The target was a bacterial EthD domain-containing protein, with this sequence: MSNAISTTPGAKMMFMIRRREAASRDEMIAYWYKNHMPGVLRAQEEAVAAGRKPARKYLVTLFNAEQGEQRARPTFDGMAQLWFDRPLRKPAGPMFTEPRDTFDQKVEPFVPWATSEHVVIDGADDLPVVPLTLNEPFPTTRSNLFKVSFLVKAKKGVDWDEFFRVWLEDHAPNVKQTMRQVGGLRYVVSHSMDPNDEPYAGMAELYFRDPSGWARYGETIKPDSFGPMVDGGATIWFSADTELIGIP

Its site combined a helical face with neighboring loops and strands. The starting design was a 69-residue helical minibinder: LTRVEREEFRVQLTIFQWDLEEDVPTTPEGAKKFMRNFKAHEERFSEQAGNPRLKAVKKRAEEKLAKYL

Here is the predicted structure of the unmutated complex.
């Protein structure tokens, strides 16, 4: 396996999802899987028919509920990620302001953001894939692993070239070494393409077989030169047991 | 059941319930497919056989689909 970081061509679009106050988590997930994801696949078919390039890959991550989920909504319930040859055009306003399907009716409006993906530890062959019993004829599979996603905010006034360089040249090797020590499976860094105008500087995704790997990671990881550049108070993270795969 | 399996159980039940309320099968073929899928769900999550929500959804399915079966 190569030790080099592999930069994915094109753009990885991030769609951060928060259910509306009146929607339950189970309802949001059910309509996402049953109604919305098939609609996204149909939209890719329509794009091809119209002579446009479709998404190359499509994942949904379901963030785990925090303790007390039934009483409080988390900041985000999950995310969709779609890989395109180029960033999508910015919409005139937040998506889902005018809902088109049952899922849209259950989700707060949001603005998608574009990233450049850097695969630090691929590990894709080691990830478990569990077919859903309800994914006929919809080709969705579900991972059975433990994933941590960090939404990273930078300190005000950072030099973005330096911030992204330090992330890949100093921080990523530290995380990679720690991941290998604790049996981490996959590590991916996604850098905002427009960090002054997008909600987050980037995302880090760390994949483990189970929560114990994440616990050992926390006990093992050492500080590095990236930490002082990060707004730790504004940086948030989520765990997930589930990825729904719309386009592998 | 693991956390993932418990979530899958609940989400699949919600989908069955949604179908029975919003997209009810209207043909014998559709009704039979629904019941096959529901049976597969019961078999996969056999530890949940006593779950009150599962029983309620099953009863509702039997009531709404009886004329097609």
């Amino acid at each position: 396996m190569s030790n080099a970081i592999s930069t994915t061509p094109g753009a990885k679009m991030m769609f951060m999802i928060r259910r509306r106050e009146a929607a339950s988590r189970d309802e949001m997930i059910a309509y996402w899987y049953k109604n919305h994801m098939p609609g996204v696949l149909r939209a890719q078919e329509e794009a091809v028919a119209a002579g446009r390039k479709p998404a190359r890959k499509y994942l949904v991550t379901l963030f785990n509920a925090e303790q007390g989920e039934q009483r409080a909504r988390p900041t985000f319930d999950g995310m969709a990620q779609l890989w395109f040859d180029r960033p999508l055009r910015k919409p005139a306003g937040p998506m889902f302001t005018e809902p088109r399907d049952t899922f849209d009716q259950k989700v707060e409006p949001f603005v998608p953001w574009a990233t450049s993906e850097h695969v630090v530890i691929d590990g894709a062959d080691d990830l478990p894939v569990v077919p859903l019993t309800l994914n006929e004829p919809f080709p969705t599979t579900r991972s059975n692993l433990f994933k941590v996603s960090f939404l990273v905010k930078a300190k005000k006034g950072v030099d973005w070239d330096e911030f992204f360089r330090v992330w890949l040249e100093d921080h990523a090797p530290n995380v990679k070494q720690t991941m290998r020590q604790v049996g981490g499976l996959r590590y991916v860094v996604s850098h905002s393409m427009d960090p002054n105008d997008e909600p987050y500087a980037g995302m880090a995704e760390l994949y483990f077989r189970d929560p114990s790997g994440w616990a050992r990671y926390g006990e093992t990881i050492k500080p590095d030169s990236f930490g002082p550049m990060v707004d730790g108070g504004a940086t948030i993270w989520f765990s997930a047991d589930t990825e729904l795969i719309g386009i592998p | 059941l693991t956390r993932v399996e418990r979530e899958e159980f609940r989400v699949q039940l919600t989908i069955f319930q949604w179908d029975l309320e919003e997209d009810v099968p209207t043909t014998p073929e559709g009704a039979k497919k629904f019941m096959r899928n529901f049976k597969a769900h019961e078999e996969r999550f056999s530890e949940q056989a006593g779950n009150p929500r599962l029983k309620a959804v099953k009863k509702r399915a039997e009531e709404k689909l009886a004329k097609y079966l």

The binder's first helix lay along target residues Arg25 to Lys34, also reaching target Leu132, Leu134, Arg142 and Asp241. All structures and outcomes here were computed, not measured. Each step altered the baseline, meaning the best design so far.

The first step combined W18I and Q48V. Binder Trp18 rested against target Tyr31 and Lys34, while Gln48, in the binder's second helix, had no lasting target contact. Predicted affinity rose sharply, and both changes entered the baseline. Ile18 kept the same partners, but the binder shifted, its Glu22 hydrogen bonding to target Tyr31 and its Asp23 pairing with target Lys34. The smaller side chain may have allowed this seating, although neither change was tested alone.

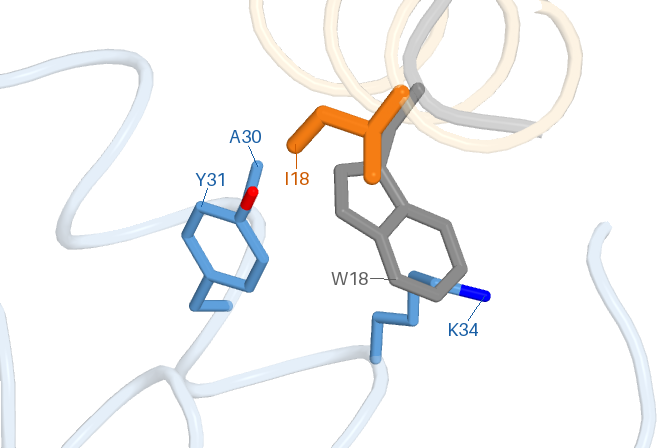
W18I is shown beside target Tyr31 and Lys34, with the old side chain gray, the new one orange and target residues blue. These views use one predicted model apiece and draw its polar contacts as dashes; only those that persist from model to model count as bonds in the text.

Next, I18R replaced that isoleucine, and V48L altered a position off the interface. The variant ranked far lower and was discarded. Arg18 kept target Tyr31 and hydrogen bonded to target Asn35, but left target Lys34, plausibly because their positive charges repelled.

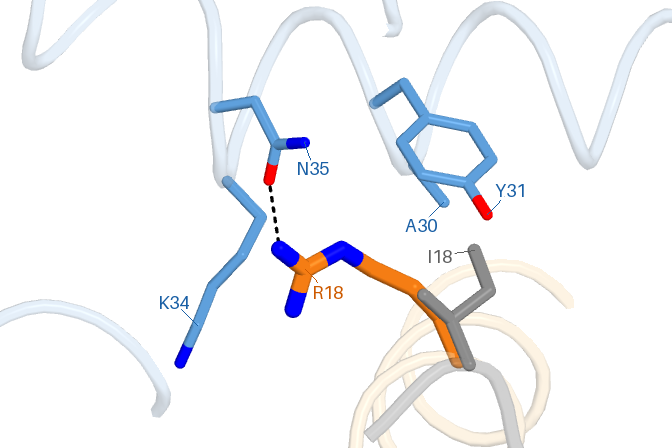
I18R is shown with target Tyr31, Lys34 and Asn35.

F9Q and R44V followed. Binder Phe9 had no stable target partner, and binder Arg44 sat near target Arg142. Predicted binding was improved, and both changes were carried forward. Gln9 hydrogen bonded to the backbone and side chain of target Thr133, while Val44 made no lasting contact. Binder Val4 also gained target Thr242, and binder His41 gained target Asn135. New hydrogen bonds, relief of charge repulsion, or both could account for the gain.

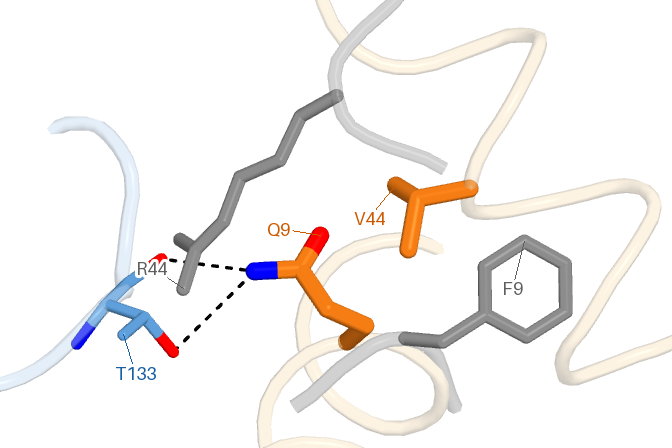
F9Q and R44V are shown with target Thr133, the old binder overlaid on the new pose.

H41F then replaced the histidine against target Asn135, and R53N a third-helix arginine that grazed target Asp26. The pair was predicted to be harmful, so the baseline stood. Neither new residue engaged the target, and binder Gln9 lost its hydrogen bonds, suggesting a looser hold on the target loop.

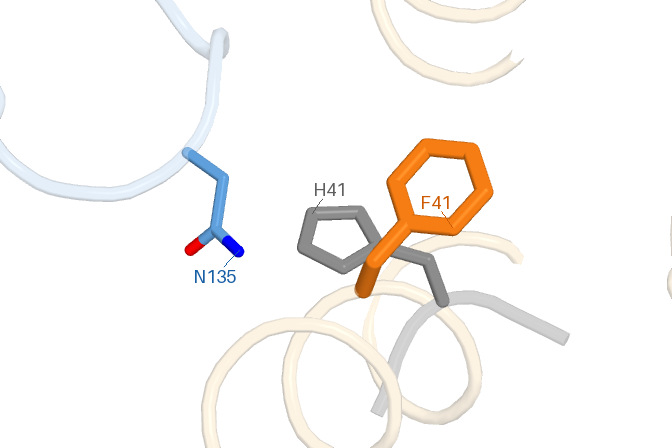
H41F is shown near target Asn135.

The fifth step made R3V and E5D. Binder Arg3 had hydrogen bonded to target Asn64 and formed a salt bridge with target Asp241, while binder Glu5 touched target Thr133. Predicted affinity fell steeply, and neither change was kept. Both positions lost their contacts, probably because valine lacks arginine's charged group and aspartate lacks glutamate's reach.

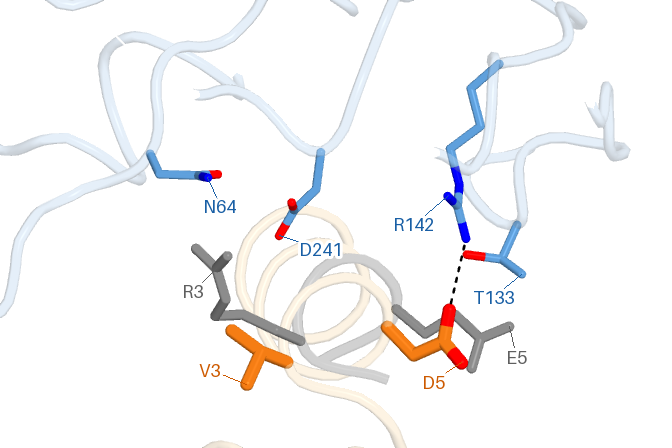
R3V and E5D are shown with target Asn64, Thr133 and Asp241.

E8S was paired with I18W, which restored tryptophan beside target Tyr31 and Lys34. Binder Glu8 had lain against target Leu132, hydrogen bonded to target Thr133 and formed a salt bridge with target Arg142. Predicted binding was greatly reduced, leaving the baseline in place. Ser8 only brushed target Leu132 and Leu134, apparently unable to replace a longer, charged side chain. Trp18 added target Thr102, but its separate effect was unknown.

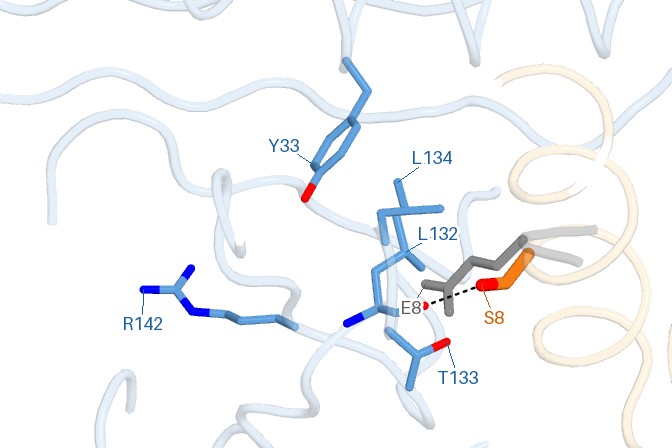
E8S is shown among target Leu132, Thr133, Leu134 and Arg142.

E7R and E22M changed two binder glutamates, the first paired with target Arg25 and the second hydrogen bonded to target Tyr31. The design ranked far lower and was set aside. It could not be placed reliably on the target, so repulsion between binder Arg7 and target Arg25 remained only a conjecture.

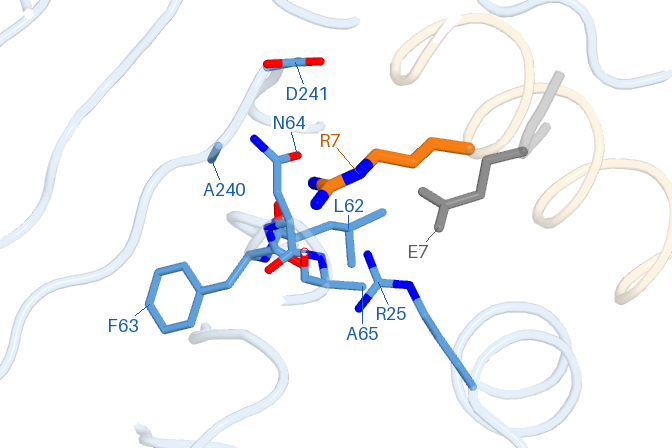
E7R is shown near target Arg25 and Asp241, the variant overlaid on the earlier pose.

V4W and T14A came next. Binder Val4 nestled against target Arg142, Asp241 and Thr242, and binder Thr14 against target Asp26 and Ala30. The combination was predicted to be strongly deleterious and was dropped. Trp4 exchanged target Asp241 for Leu62, and Ala14 retained only target Asp26. Binder Glu8 lost its salt bridge and binder Gln9 its hydrogen bonds, perhaps because the bulky ring disturbed the helix's seating.

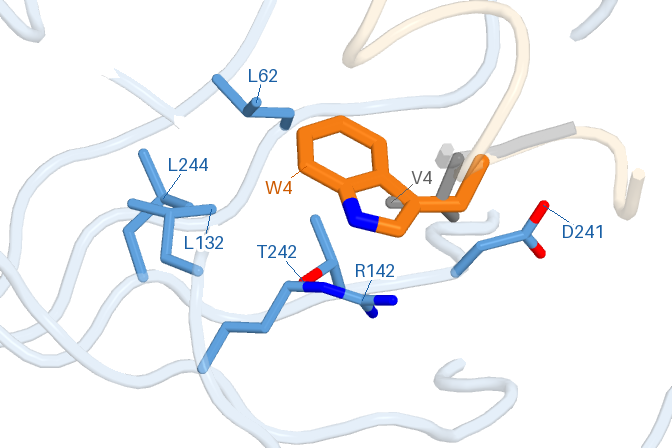
V4W is shown among target Leu62, Arg142, Asp241 and Thr242.

In the ninth step, E7D shortened the partner of target Arg25, and I18N put an amide beside target Tyr31 and Lys34. Predicted affinity fell, and the baseline was retained. Asp7 lost the salt bridge, seemingly lacking reach in this pose. Both Asn18 and binder Asp23 lost target Lys34, suggesting that a nonpolar residue at position 18 better supported the lysine's hydrocarbon stem.

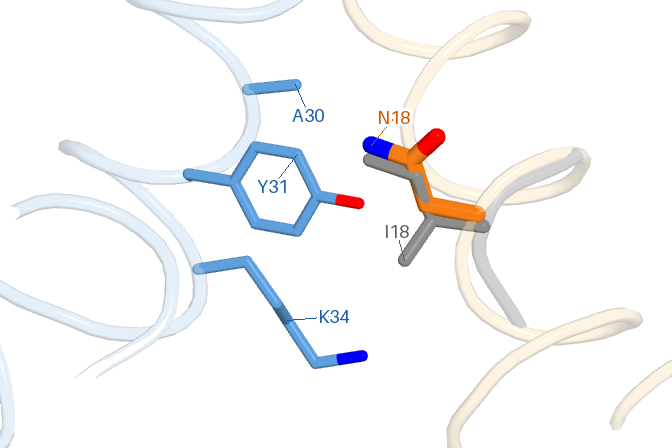
I18N is shown with target Ala30, Tyr31 and Lys34.

R3L and K33D replaced binder residues that formed salt bridges with target Asp241 and Glu136, respectively. Predicted binding was reduced, and the pair was not adopted. Neither replacement held a target contact, consistent with these target acids favoring positive partners.

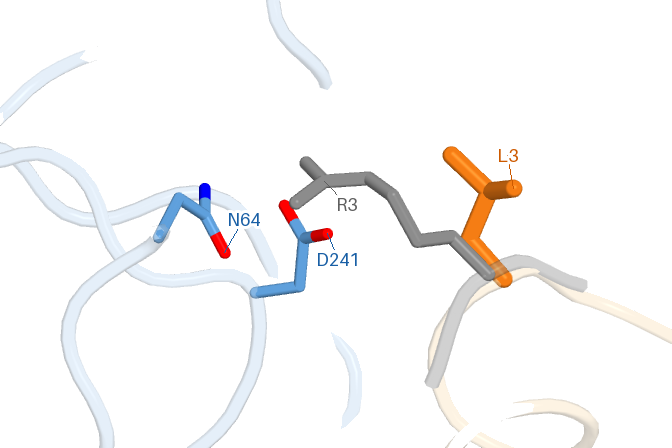
R3L is shown beside target Asn64 and Asp241.

E8R reversed the charge facing target Arg142, while Q12A trimmed a glutamine bonded to the backbone of target Asn135. Together they were predicted to be very harmful and were discarded. Arg8 traded the glutamate's network for a hydrogen bond to target Ser143, and Ala12 touched target Leu134. Charge repulsion and lost loop bonds probably both contributed.

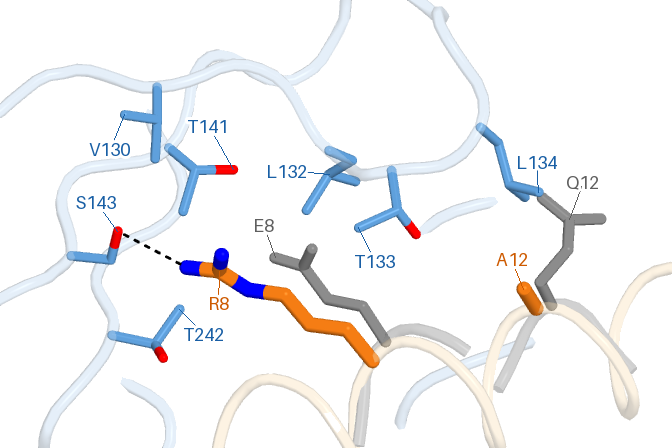
E8R and Q12A are shown with target Thr133, Leu134 and Ser143.

V4Q revisited the valine against target Arg142, Asp241 and Thr242, alongside F45Y at a position with no regular target partner. Predicted affinity fell markedly, so the baseline held. Gln4 merely skimmed target Ser143 and Thr242. Tyr45 hydrogen bonded to target Thr133, but binder Glu8 and Gln9 lost bonds to that residue. As with tryptophan, a larger residue at position 4 may have fitted poorly.

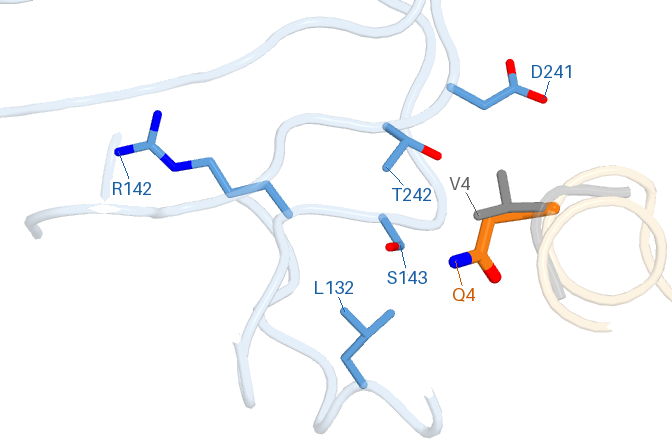
V4Q is shown near target Arg142, Ser143 and Thr242.

R3I and E8D altered the salt-bridge partners of target Asp241 and Arg142. This variant ranked much lower and was not kept. The binder shifted, and neither new residue maintained a target contact. Aspartate preserved the charge at position 8, so length apparently mattered too, although losing binder Arg3 confounded the comparison.

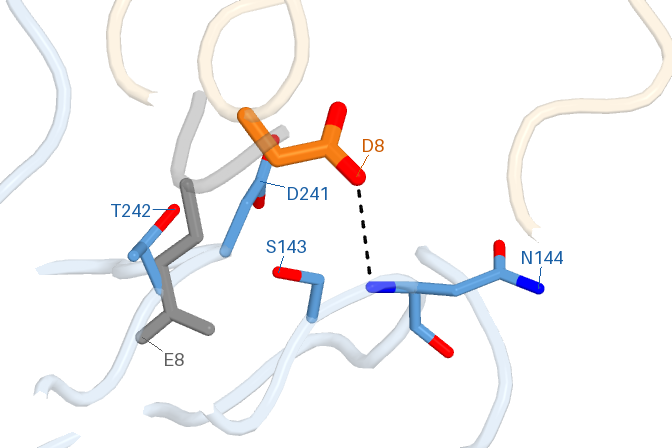
E8D is shown with target Ser143, Asp241 and Thr242, the old binder overlaid on the new pose.

R3Y and E7D then changed the residues paired with target Asp241 and Arg25. Predicted binding was sharply reduced, and the baseline remained. Tyr3 found no stable partner. In a shifted pose, Asp7 did reach target Arg25, but also approached the like-charged target Asp241, while binder Val4 lost its packing. Keeping one salt bridge seemingly could not offset those costs.

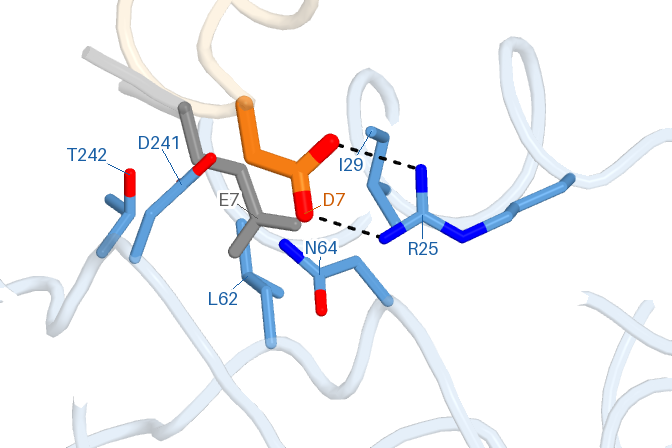
E7D is shown with target Arg25, Leu62 and Asp241, the old binder overlaid on the new pose.

E7K and Q12F replaced the acid facing target Arg25 and the amide bonded to target Asn135. They were predicted to be highly deleterious and were dropped. The binder moved, with Lys7 pairing with target Asp241 and Phe12 meeting target Leu132 and Leu134. Binder Glu8 lost its hydrogen bonds to target Thr133, suggesting that the new contacts displaced more valuable ones.

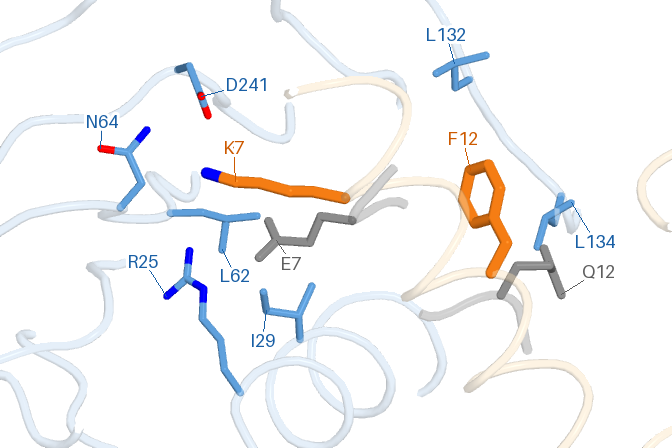
E7K and Q12F are shown with target Arg25, Leu132, Leu134 and Asp241.

Q9W replaced the glutamine bonded to target Thr133, and V24A changed a binder loop residue off the interface. The design ranked lower and was set aside. Neither new residue settled against the target, and binder Gln12 left target Asn135 for Leu134. Like the original phenylalanine, tryptophan probably could not reproduce the amide's hydrogen bonding.

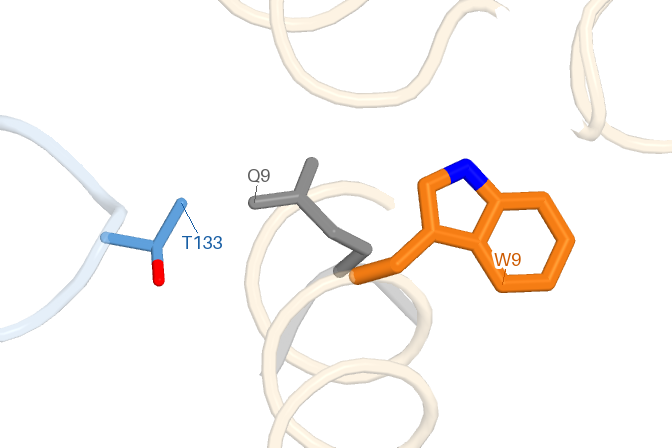
Q9W is shown near target Thr133.

The best design overall came from the third step and carried F9Q, W18I, R44V and Q48V. It ranked far higher than the start and had a confidently predicted interface. Its sequence was: LTRVEREEQRVQLTIFQIDLEEDVPTTPEGAKKFMRNFKAHEEVFSEVAGNPRLKAVKKRAEEKLAKYL

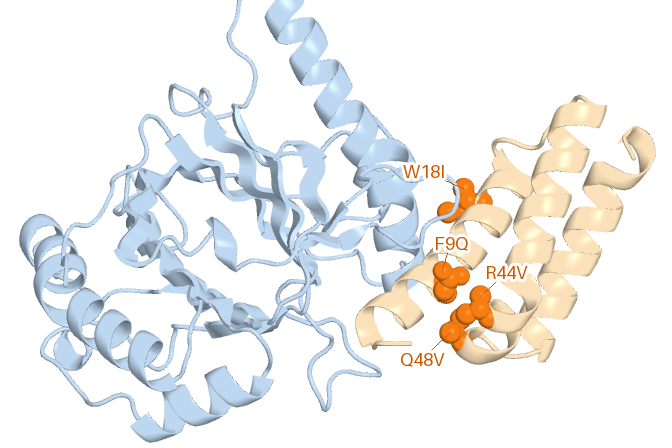
The final complex is shown with the target pale blue, the binder pale orange and the changed side chains as orange spheres.

Because changes came in pairs, individual preferences remained inferences. The predictions favored an interface carried by the binder's first helix, with matched charges: Arg3 for target Asp241, and the full length of Glu7 and Glu8 for target Arg25 and Arg142. They favored compact nonpolar side chains at binder positions 4 and 18, and glutamines at 9 and 12 to hydrogen bond with target Thr133 and Asn135. In support, binder Val11, Thr14 and Ile15 covered the target helix, binder Asp19 and Asp23 met target Lys34, and binder Glu22, Lys33 and His41 met target Tyr31, Glu136 and Asn135, respectively. The predictions disfavored reversed charges, shortened acids, aromatic bulk at binder positions 4, 9, 12 and 18, and new contacts gained at the expense of the hydrogen bonds around target Thr133.